User: The target is mRNA interferase: MVKEITRGDIFFADLSPVTGSEQGGVRPVLIIQNDAGNTFAPTTIIAAITAKKTKKALPTHVAIKKEDAGVGSDSVILCEQVRTIDKVRLREKTGHLSPDIMKKVNLAIKKSLSI

The starting antibody Fv is: VH: EVQLVESGGGLVQPGGSLRLSCAASGFNFQYFRMNWVRQAPGKGLEWVGEIKSKNNGGTTHYAESVKGRFTISRDDSKNSLYLQMNSLKTEDTAVYYCARYQYIFTENDRIVPALDPWGQGTTVTVSS VL: DIVMTQTPLSLSVTPGQPASISCKSSQSLLNSNGITYFNWVLQKPGQSPQRLIYEDSDRASGVPDRFSGSGSGTDFTLKISRVEAEDVGVYYCMQSLSLITFGQGTKLEIK

Computed backbone of the complex, before any changes:
């Protein structure tokens, strides 16, 4: 179902292109596309969210607390892992990030894209 | 801290009505599906019903045992969940819990469902 | 409605001994999205229910590693490798694939 989509929203999205019988690819994503695009395009732009820990944090990673993440786990937004997806892949909206967190996301995206 | 606190339980006669409240704090209530679960004295857990977030349609579903008599609602501006109970029967006597339905990450970075947290419960006694 | 059938309904265990609780659903709880909509819930005496373990290994915070689970879509098992006094309570299996249904509960006692 097409839902109202706003930059800063956290949705579950089905990101499966799975090979074989892999577990389903329903994962939380952050909406990073501008709201004109979110309103009028059939697609949106997302950044991946993970709870997977790495030894070395990248400047393109934004840490978020479970209270802010829309899931019950502390997580990291991977602003180097951006993807365009069709809106039909979106499932449930589970959160919306504060302006303060989105400022950090904006900086991380600039780092990722050298802009 | 994430917290759910039920209130509004009490003694009521059969055929009567009662309204339970569940106050949420420590999380962004408006984005979560919420549930009512009850436990009759000495018995197991029985799901009563759910309400989805307004962003996902705000729809309700009920156990067959309460359908048509109970109504779940939410007020996101007050971070509150409600259960309106009408035409109460003695078999509705129970402790009533509210509970948040959420997804969490596993250690393997998978998304799994959970009913967490639960409130401490409020007691409803339906007796002549 | 999806029916959840627990066995046994009551279990008395000597401290330090293993325990095993089974739950069978009337239909597969594995969704096409790859998620199995199954959880174990524990209610300790005088307390609210609390999340225990998802399926086979995702224990809630504070749940010791002597608790483990396994499952196959319709058949699920909770195991406690060494039962301790703090483990007493009623264990429920729960499905959330279609609405929510609990098993009847397994009361664990120390003997």
């Amino acid at each position: 179902m097409v839902k109202e989509i706003t930059r800063g929203d956290i949705f579950f999205a089905d990101l499966s292109p799975v090979t074989g019988s892999e577990q389903g690819g329903v994962r939380p994503v952050l909406i990073i596309q501008n709201d004109a695009g979110n309103t009028f395009a059939p697609t949106t732009i997302i950044a991946a969210i993970t709870a997977k820990k790495t030894k070395k944090a990248l400047p393109t990673h934004v840490a978020i607390k479970k209270e802010d993440a829309g899931v019950g786990s502390d997580s990291v937004i991977l602003c180097e892992q951006v993807r365009t997806i069709d809106k039909v892949r979106l499932r449930e909206k589970t959160g919306h990030l504060s302006p303060d967190i989105m400022k950090k996301v904006n900086l991380a995206i600039k780092k990722s894209l050298s802009i | 801290e994430v917290q759910l606190v039920e209130s509004g339980g009490g003694l009521v006669q059969p055929g009567g009505s009662l309204r339970l409240s569940c106050a949420a704090s420590g999380f962004n209530f408006q984005y979560f599906r919420m549930n009512w679960v009850r436990q009759a004295p000495g018995k197991g857990l029985e799901w009563v019903g759910e309400i989805k977030s307004k962003n996902n349609g705000g729809t309700t579903h009920y156990a067959e045992s309460v359908k048509g008599r109970f109504t779940i609602s939410r007020d996101d501006s007050k971070n509150s969940l409600y259960l309106q109970m009408n035409s109460l029967k003695t078999e509705d006597t129970a402790v009533y819990y509210c509970a948040r339905y959420q997804y969490i990450f596993t250690e393997n970075d998978r998304i799994v469902p959970a009913l967490d947290p639960w409130g401490q419960g409020t007691t409803v006694t339906v007796s002549s | 409605d999806i029916v959840m059938t627990q066995t046994p309904l009551s279990l008395s265990v000597t401290p330090g001994q293993p325990a095993s609780i089974s739950c069978k659903s009337s239909q597969s709880l594995l969704n096409s999205n790859g998620i199995t909509y199954f959880n174990w819930v524990l209610q300790k005496p005088g307390q609210s229910p609390q999340r225990l373990i998802y399926e086979d290994s995702d224990r809630a915070s504070g749940v010791p590693d002597r608790f483990s689970g396994s499952g196959s879509g319709t058949d699920f098992t909770l195991k406690i490798s060494r039962v301790e006094a703090e483990d007493v309570g009623v264990y429920y299996c729960m499905q959330s694939l279609s609405l929510i249904t609990f098993g009847q509960g397994t009361k664990l006692e120390i003997k």

Where do they meet?

Expert: I mark the antibody's heavy and light chains H: and L:, leave target residues unprefixed, and number each chain sequentially. CDR-H3 lies across strand residues F12, R27, P28, I49 and T50 and the loops around A51 and G72. CDR-H1 and CDR-H2 meet the stretch from E92 to H96, while CDR-L1 touches V26. These structures and all effects on binding are a model's presumably sensible estimates, not measurements.

User: How does a candidate with H:Y103I and H:D109Y fare?

Expert: It is predicted to bind far worse, so the parent sequence, meaning the best so far, stays. In CDR-H3, H:Y103 rests against F12, while H:D109 forms a salt bridge with R27 and hydrogen bonds to T50 and the backbone of A51 and K52. The candidate has no reliable pose. Losing that polar network is a plausible cause, but the two mutations cannot be separated here.

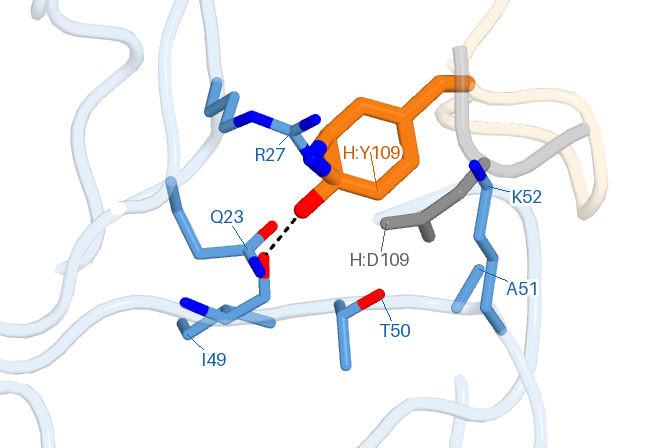
H:D109Y near R27, T50 and K52, with the old side chain gray, the new one orange and target residues blue. These views use one predicted model apiece and draw its polar contacts as dashes; the description keeps to bonds found in a majority of the models.

User: What about H:Y31H?

Expert: The modelled interface deteriorates. In the parent sequence, this CDR-H1 tyrosine lies along K93, T94, G95 and H96. Histidine's smaller, more polar ring may cover that stretch less well, though its placement is too uncertain to tell.

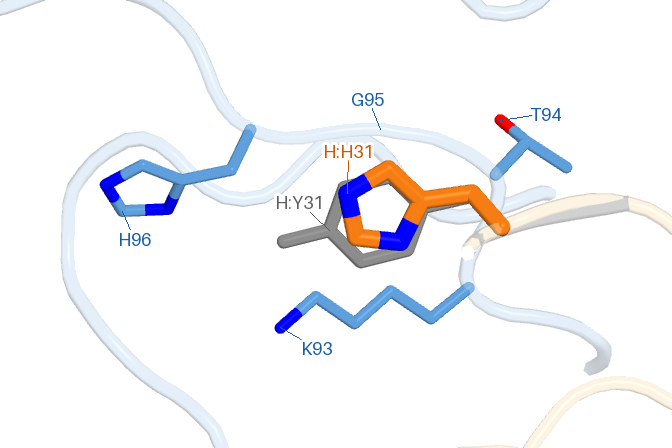
H:Y31H laid onto the parent's pose, beside K93, T94, G95 and H96.

User: And H:Y31Q?

Expert: This mutation is predicted to destabilize the complex greatly. No dependable pose shows what replaces the tyrosine's packing. Together with the histidine result, it suggests that the surface from K93 to H96 prefers a broad, flat ring to a flexible polar chain.

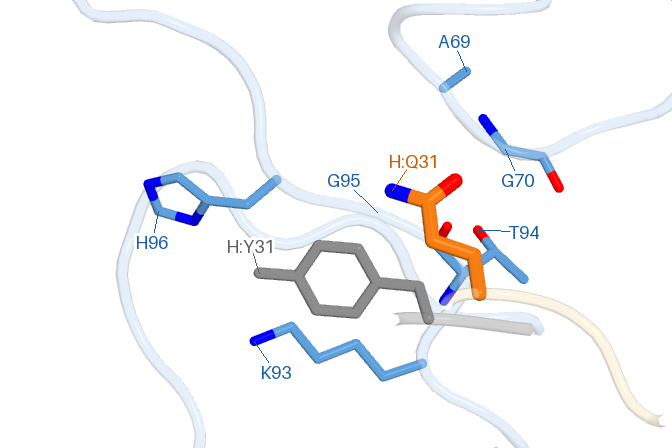
H:Y31Q with G70 and the stretch from K93 to H96.

User: What does H:D109Q do?

Expert: The candidate is predicted to bind worse. Glutamine can still form hydrogen bonds, but it is longer and lacks the charge that pairs with R27. Its contacts are uncertain, so I can only infer that a short carboxylate better suits the space beside R27 and T50.

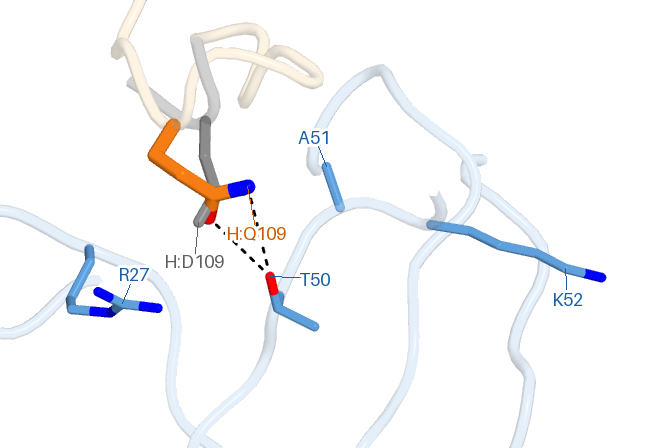
H:D109Q among R27, T50, A51 and K52.

User: How about H:N56S in CDR-H2?

Expert: Predicted binding is about the same, and the parent sequence stays. Asparagine sits against E92, whereas the shorter serine only grazes it. That packing therefore seems to contribute little.

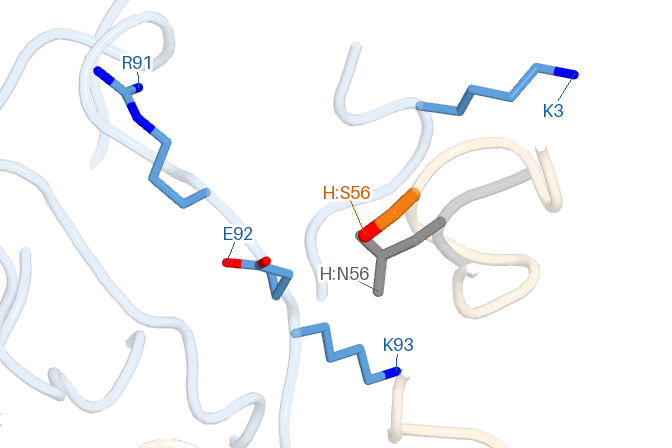
H:N56S near K3, R91, E92 and K93.

User: What happens with H:R110P?

Expert: The modelled interface deteriorates sharply. H:R110 has no lasting contact with the target, and the candidate cannot be placed with confidence, so contacts do not explain the loss. Proline restricts the backbone and removes its amide hydrogen, which might distort CDR-H3 between H:D109 and H:I111, both of which touch the target.

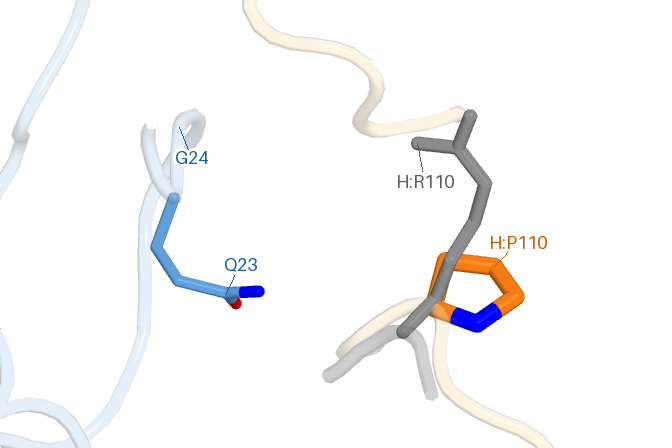
H:R110P with Q23 and G24.

User: And H:Y103L?

Expert: It is predicted to bind far better and becomes the parent sequence. Leucine keeps the packing against F12 but gives up the backbone hydrogen bond with G72. Nearby, H:F105 gains packing against R27 and H:I111 against V26. Meanwhile H:Q102 loses its hydrogen bond to G72, H:F105 its packing against S73, and H:D109 its backbone hydrogen bond to R27. A smaller hydrophobic side chain may let the loop settle more comfortably over F12, although this exchange of contacts hardly explains so large a gain.

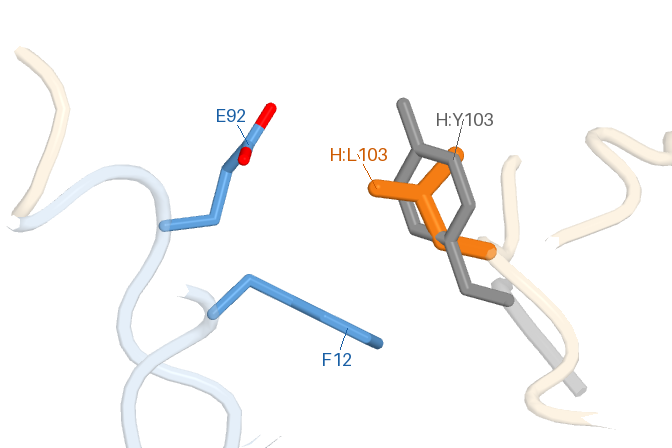
H:Y103L beside F12 and E92.

User: On that parent sequence, what does H:N56D do?

Expert: The modelled interface is neither better nor worse, and the mutation is not kept. Where asparagine packs against E92, aspartate puts a negative charge near another. One might expect repulsion, but no clear penalty appears.

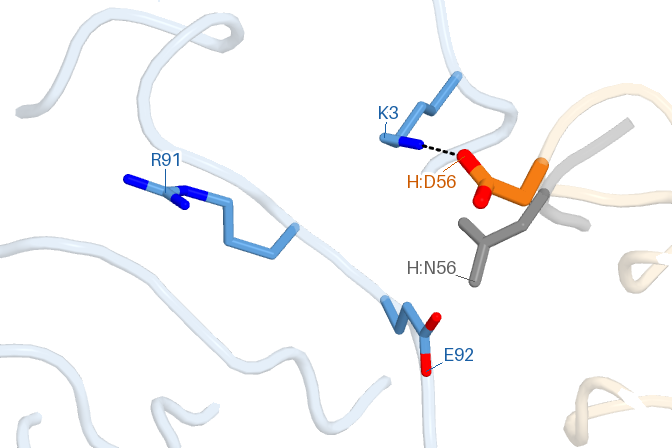
H:N56D near K3, R91 and E92.

User: What about its neighbour, H:N55Y?

Expert: Predicted binding hardly moves, so H:N55 stays. Both side chains lean on K93. H:E107 picks up a contact with K53 while L:N33 loses its contact with V26, and the larger ring brings no apparent net benefit.

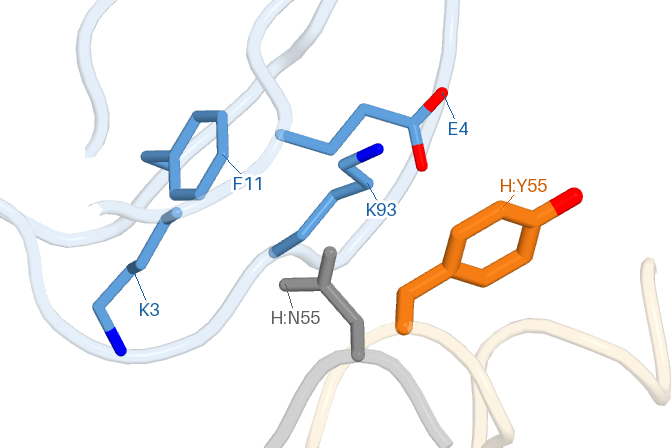
H:N55Y with K3, E4, F11 and K93.

User: How does H:F105Y fare?

Expert: The complex is predicted to be about as stable, leaving the parent sequence in place. This CDR-H3 phenylalanine sits among R27, P28, I49, T50, A51 and V71. Tyrosine fills much the same site and adds hydrogen bonds to R27 and the I49 backbone. Salt bridges also form from H:R100 to E67 and from H:D109 to K52, but H:D109 loses its hydrogen bonds to T50 and A51. The gains and losses may cancel.

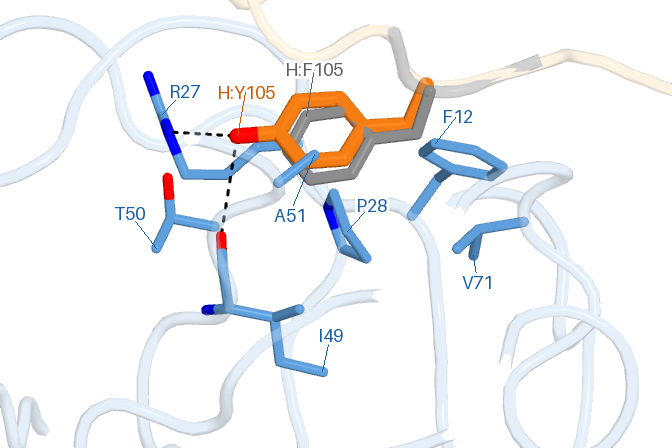
H:F105Y among R27, P28, I49, T50, A51 and V71.

User: What about L:N33D in the light chain?

Expert: This mutation is predicted to stabilize the complex and joins H:Y103L in the parent sequence. The CDR-L1 asparagine rests against V26, whereas aspartate forms a salt bridge with R91. L:Y37 also gains a hydrogen bond to R91. The benefit probably comes from giving that arginine a complementary charge, supported by a second polar partner.

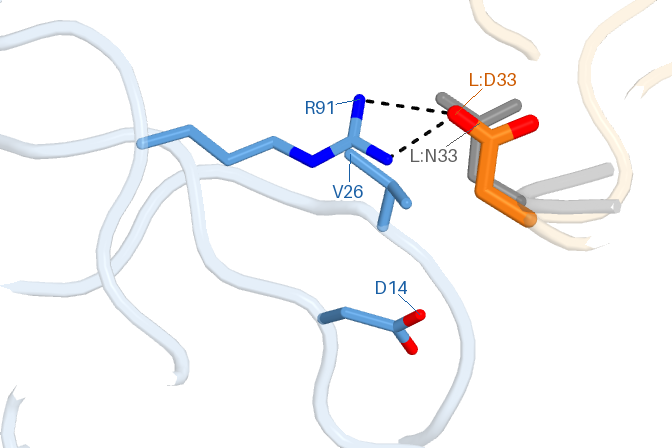
L:N33D with D14, V26 and R91.

User: What happens with H:F105P?

Expert: The candidate is predicted to bind about equally well and is not carried forward. Proline keeps the packing against P28, A51 and V71 and the backbone hydrogen bond to S73. The ring's contacts with F12, R27, I49 and T50 disappear, as do the hydrogen bonds from H:D109 to A51 and K52. Even so, an aromatic ring seems dispensable here.

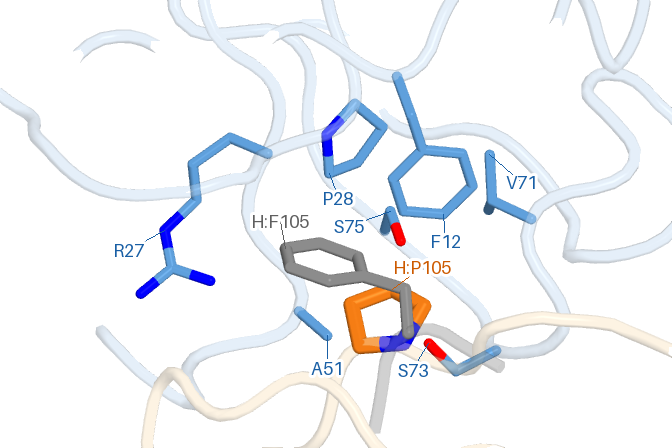
H:F105P near P28, A51, V71 and S73.

User: And H:N55S?

Expert: There is no real change in predicted binding, and the parent sequence stays. In this parent, H:N55 only brushes K93, F11 and the target's N-terminus, and serine just skims K93. With tyrosine also tolerated, the position looks peripheral.

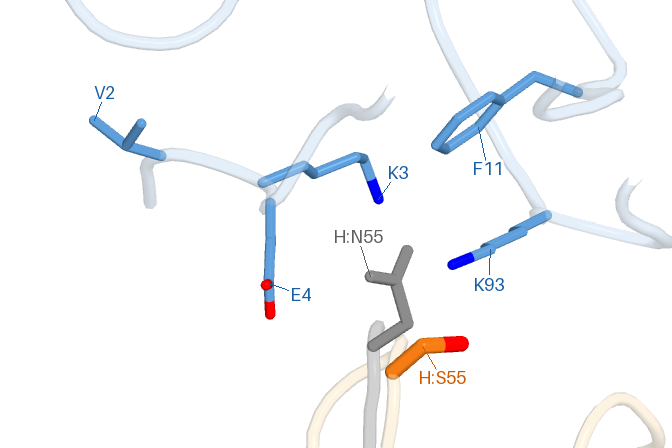
H:N55S near K3, E4, F11 and K93.

User: What does H:I104R do?

Expert: The modelled interface holds steady, so H:I104 remains. Isoleucine and arginine both lie against G72. Since glycine has no side chain, this contact may depend more on where CDR-H3 runs than on particular chemistry.

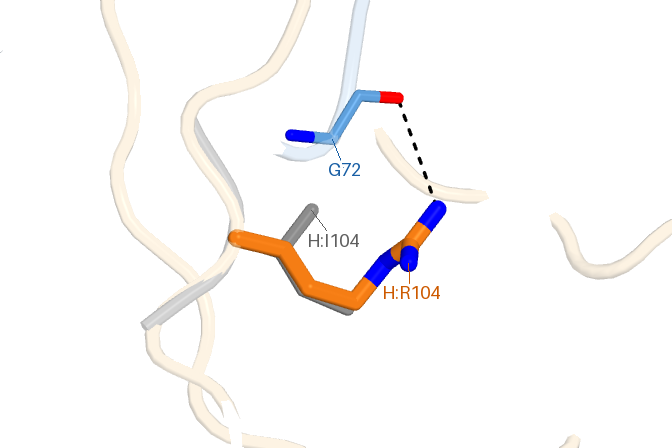
H:I104R beside G72.

User: How about H:I104Y together with L:D33N?

Expert: The pair is predicted to bind far worse and is dropped. Tyrosine still touches G72, but L:N33 returns to V26, and both the salt bridge and the L:Y37 hydrogen bond to R91 vanish. H:D109 also loses packing against R27, while H:Q102 gains a hydrogen bond to the G70 backbone. The earlier L:N33D result suggests that releasing R91 explains part of the loss, but H:I104Y is not examined alone and may contribute.

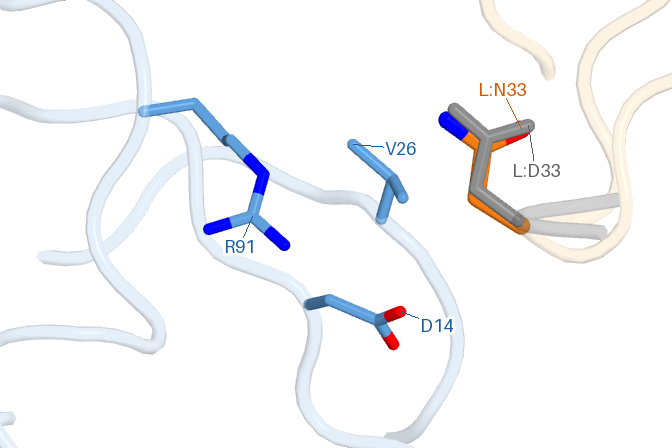
L:D33N with D14, V26 and R91.

User: And H:N56D together with H:F105L?

Expert: The modelled interface improves, and both mutations enter the parent sequence. H:D56 trades the asparagine's packing against E92 for a salt bridge with K3. H:L105 gives up F12, R27 and I49 but still packs against P28, T50, A51 and V71, with backbone hydrogen bonds to V71 and S73. Elsewhere, E67 gains packing from H:V2 and a salt bridge from H:R100, while H:D109 loses its hydrogen bond to K52. H:N56D alone makes no clear difference on an earlier parent, and H:F105L is not isolated, so the credit belongs to the pair.

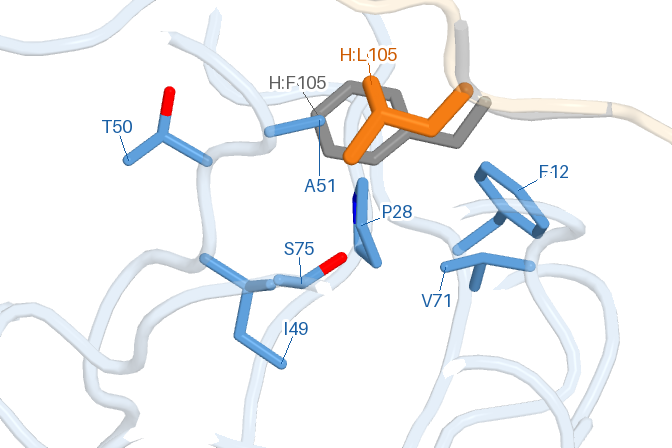
H:F105L among F12, P28, I49, T50, A51 and V71.

User: Which candidate ranks best overall?

Expert: The one carrying H:N56D, H:Y103L, H:F105L and L:N33D. It is predicted to bind far better than the starting antibody, with a confidently modelled interface.

Its sequence is: VH: EVQLVESGGGLVQPGGSLRLSCAASGFNFQYFRMNWVRQAPGKGLEWVGEIKSKNDGGTTHYAESVKGRFTISRDDSKNSLYLQMNSLKTEDTAVYYCARYQLILTENDRIVPALDPWGQGTTVTVSS VL: DIVMTQTPLSLSVTPGQPASISCKSSQSLLNSDGITYFNWVLQKPGQSPQRLIYEDSDRASGVPDRFSGSGSGTDFTLKISRVEAEDVGVYYCMQSLSLITFGQGTKLEIK

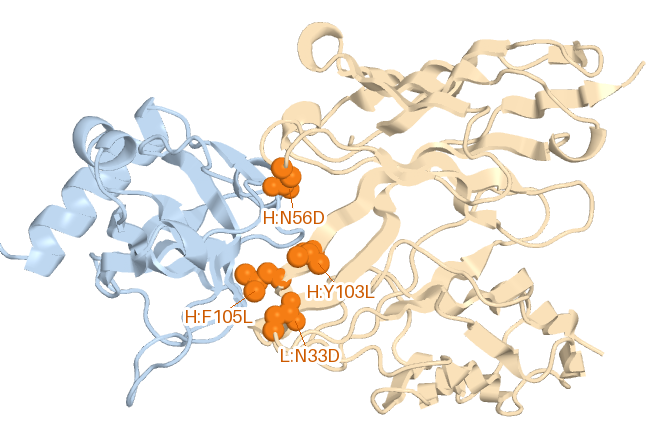
The whole final complex, with the target pale blue, the binder pale orange and side chains that differ from the start as orange spheres.

User: What does this target want from a binder?

Expert: The predictions favor a hydrophobic CDR-H3 centre flanked by complementary charges. Leucine at H:103 and isoleucine at H:111 cover F12. H:105 packs against P28, A51 and V71 and bonds to S73 through its backbone. The best candidate has leucine there, though phenylalanine, tyrosine and proline are all accommodated.

Around that centre, they favor aspartate at H:109 for R27 and T50, aspartate at L:33 for R91 with help from L:Y37, and tyrosine at H:31 along K93 to G95. Salt bridges from H:D56 to K3 and H:R100 to E67 accompany the best candidate, but their separate worth is uncertain. H:55 tolerates small and large side chains, and H:104 accepts arginine.

The predictions argue against smaller polar replacements for H:Y31, removing the negative charge at H:109 or L:33, and placing proline at H:110.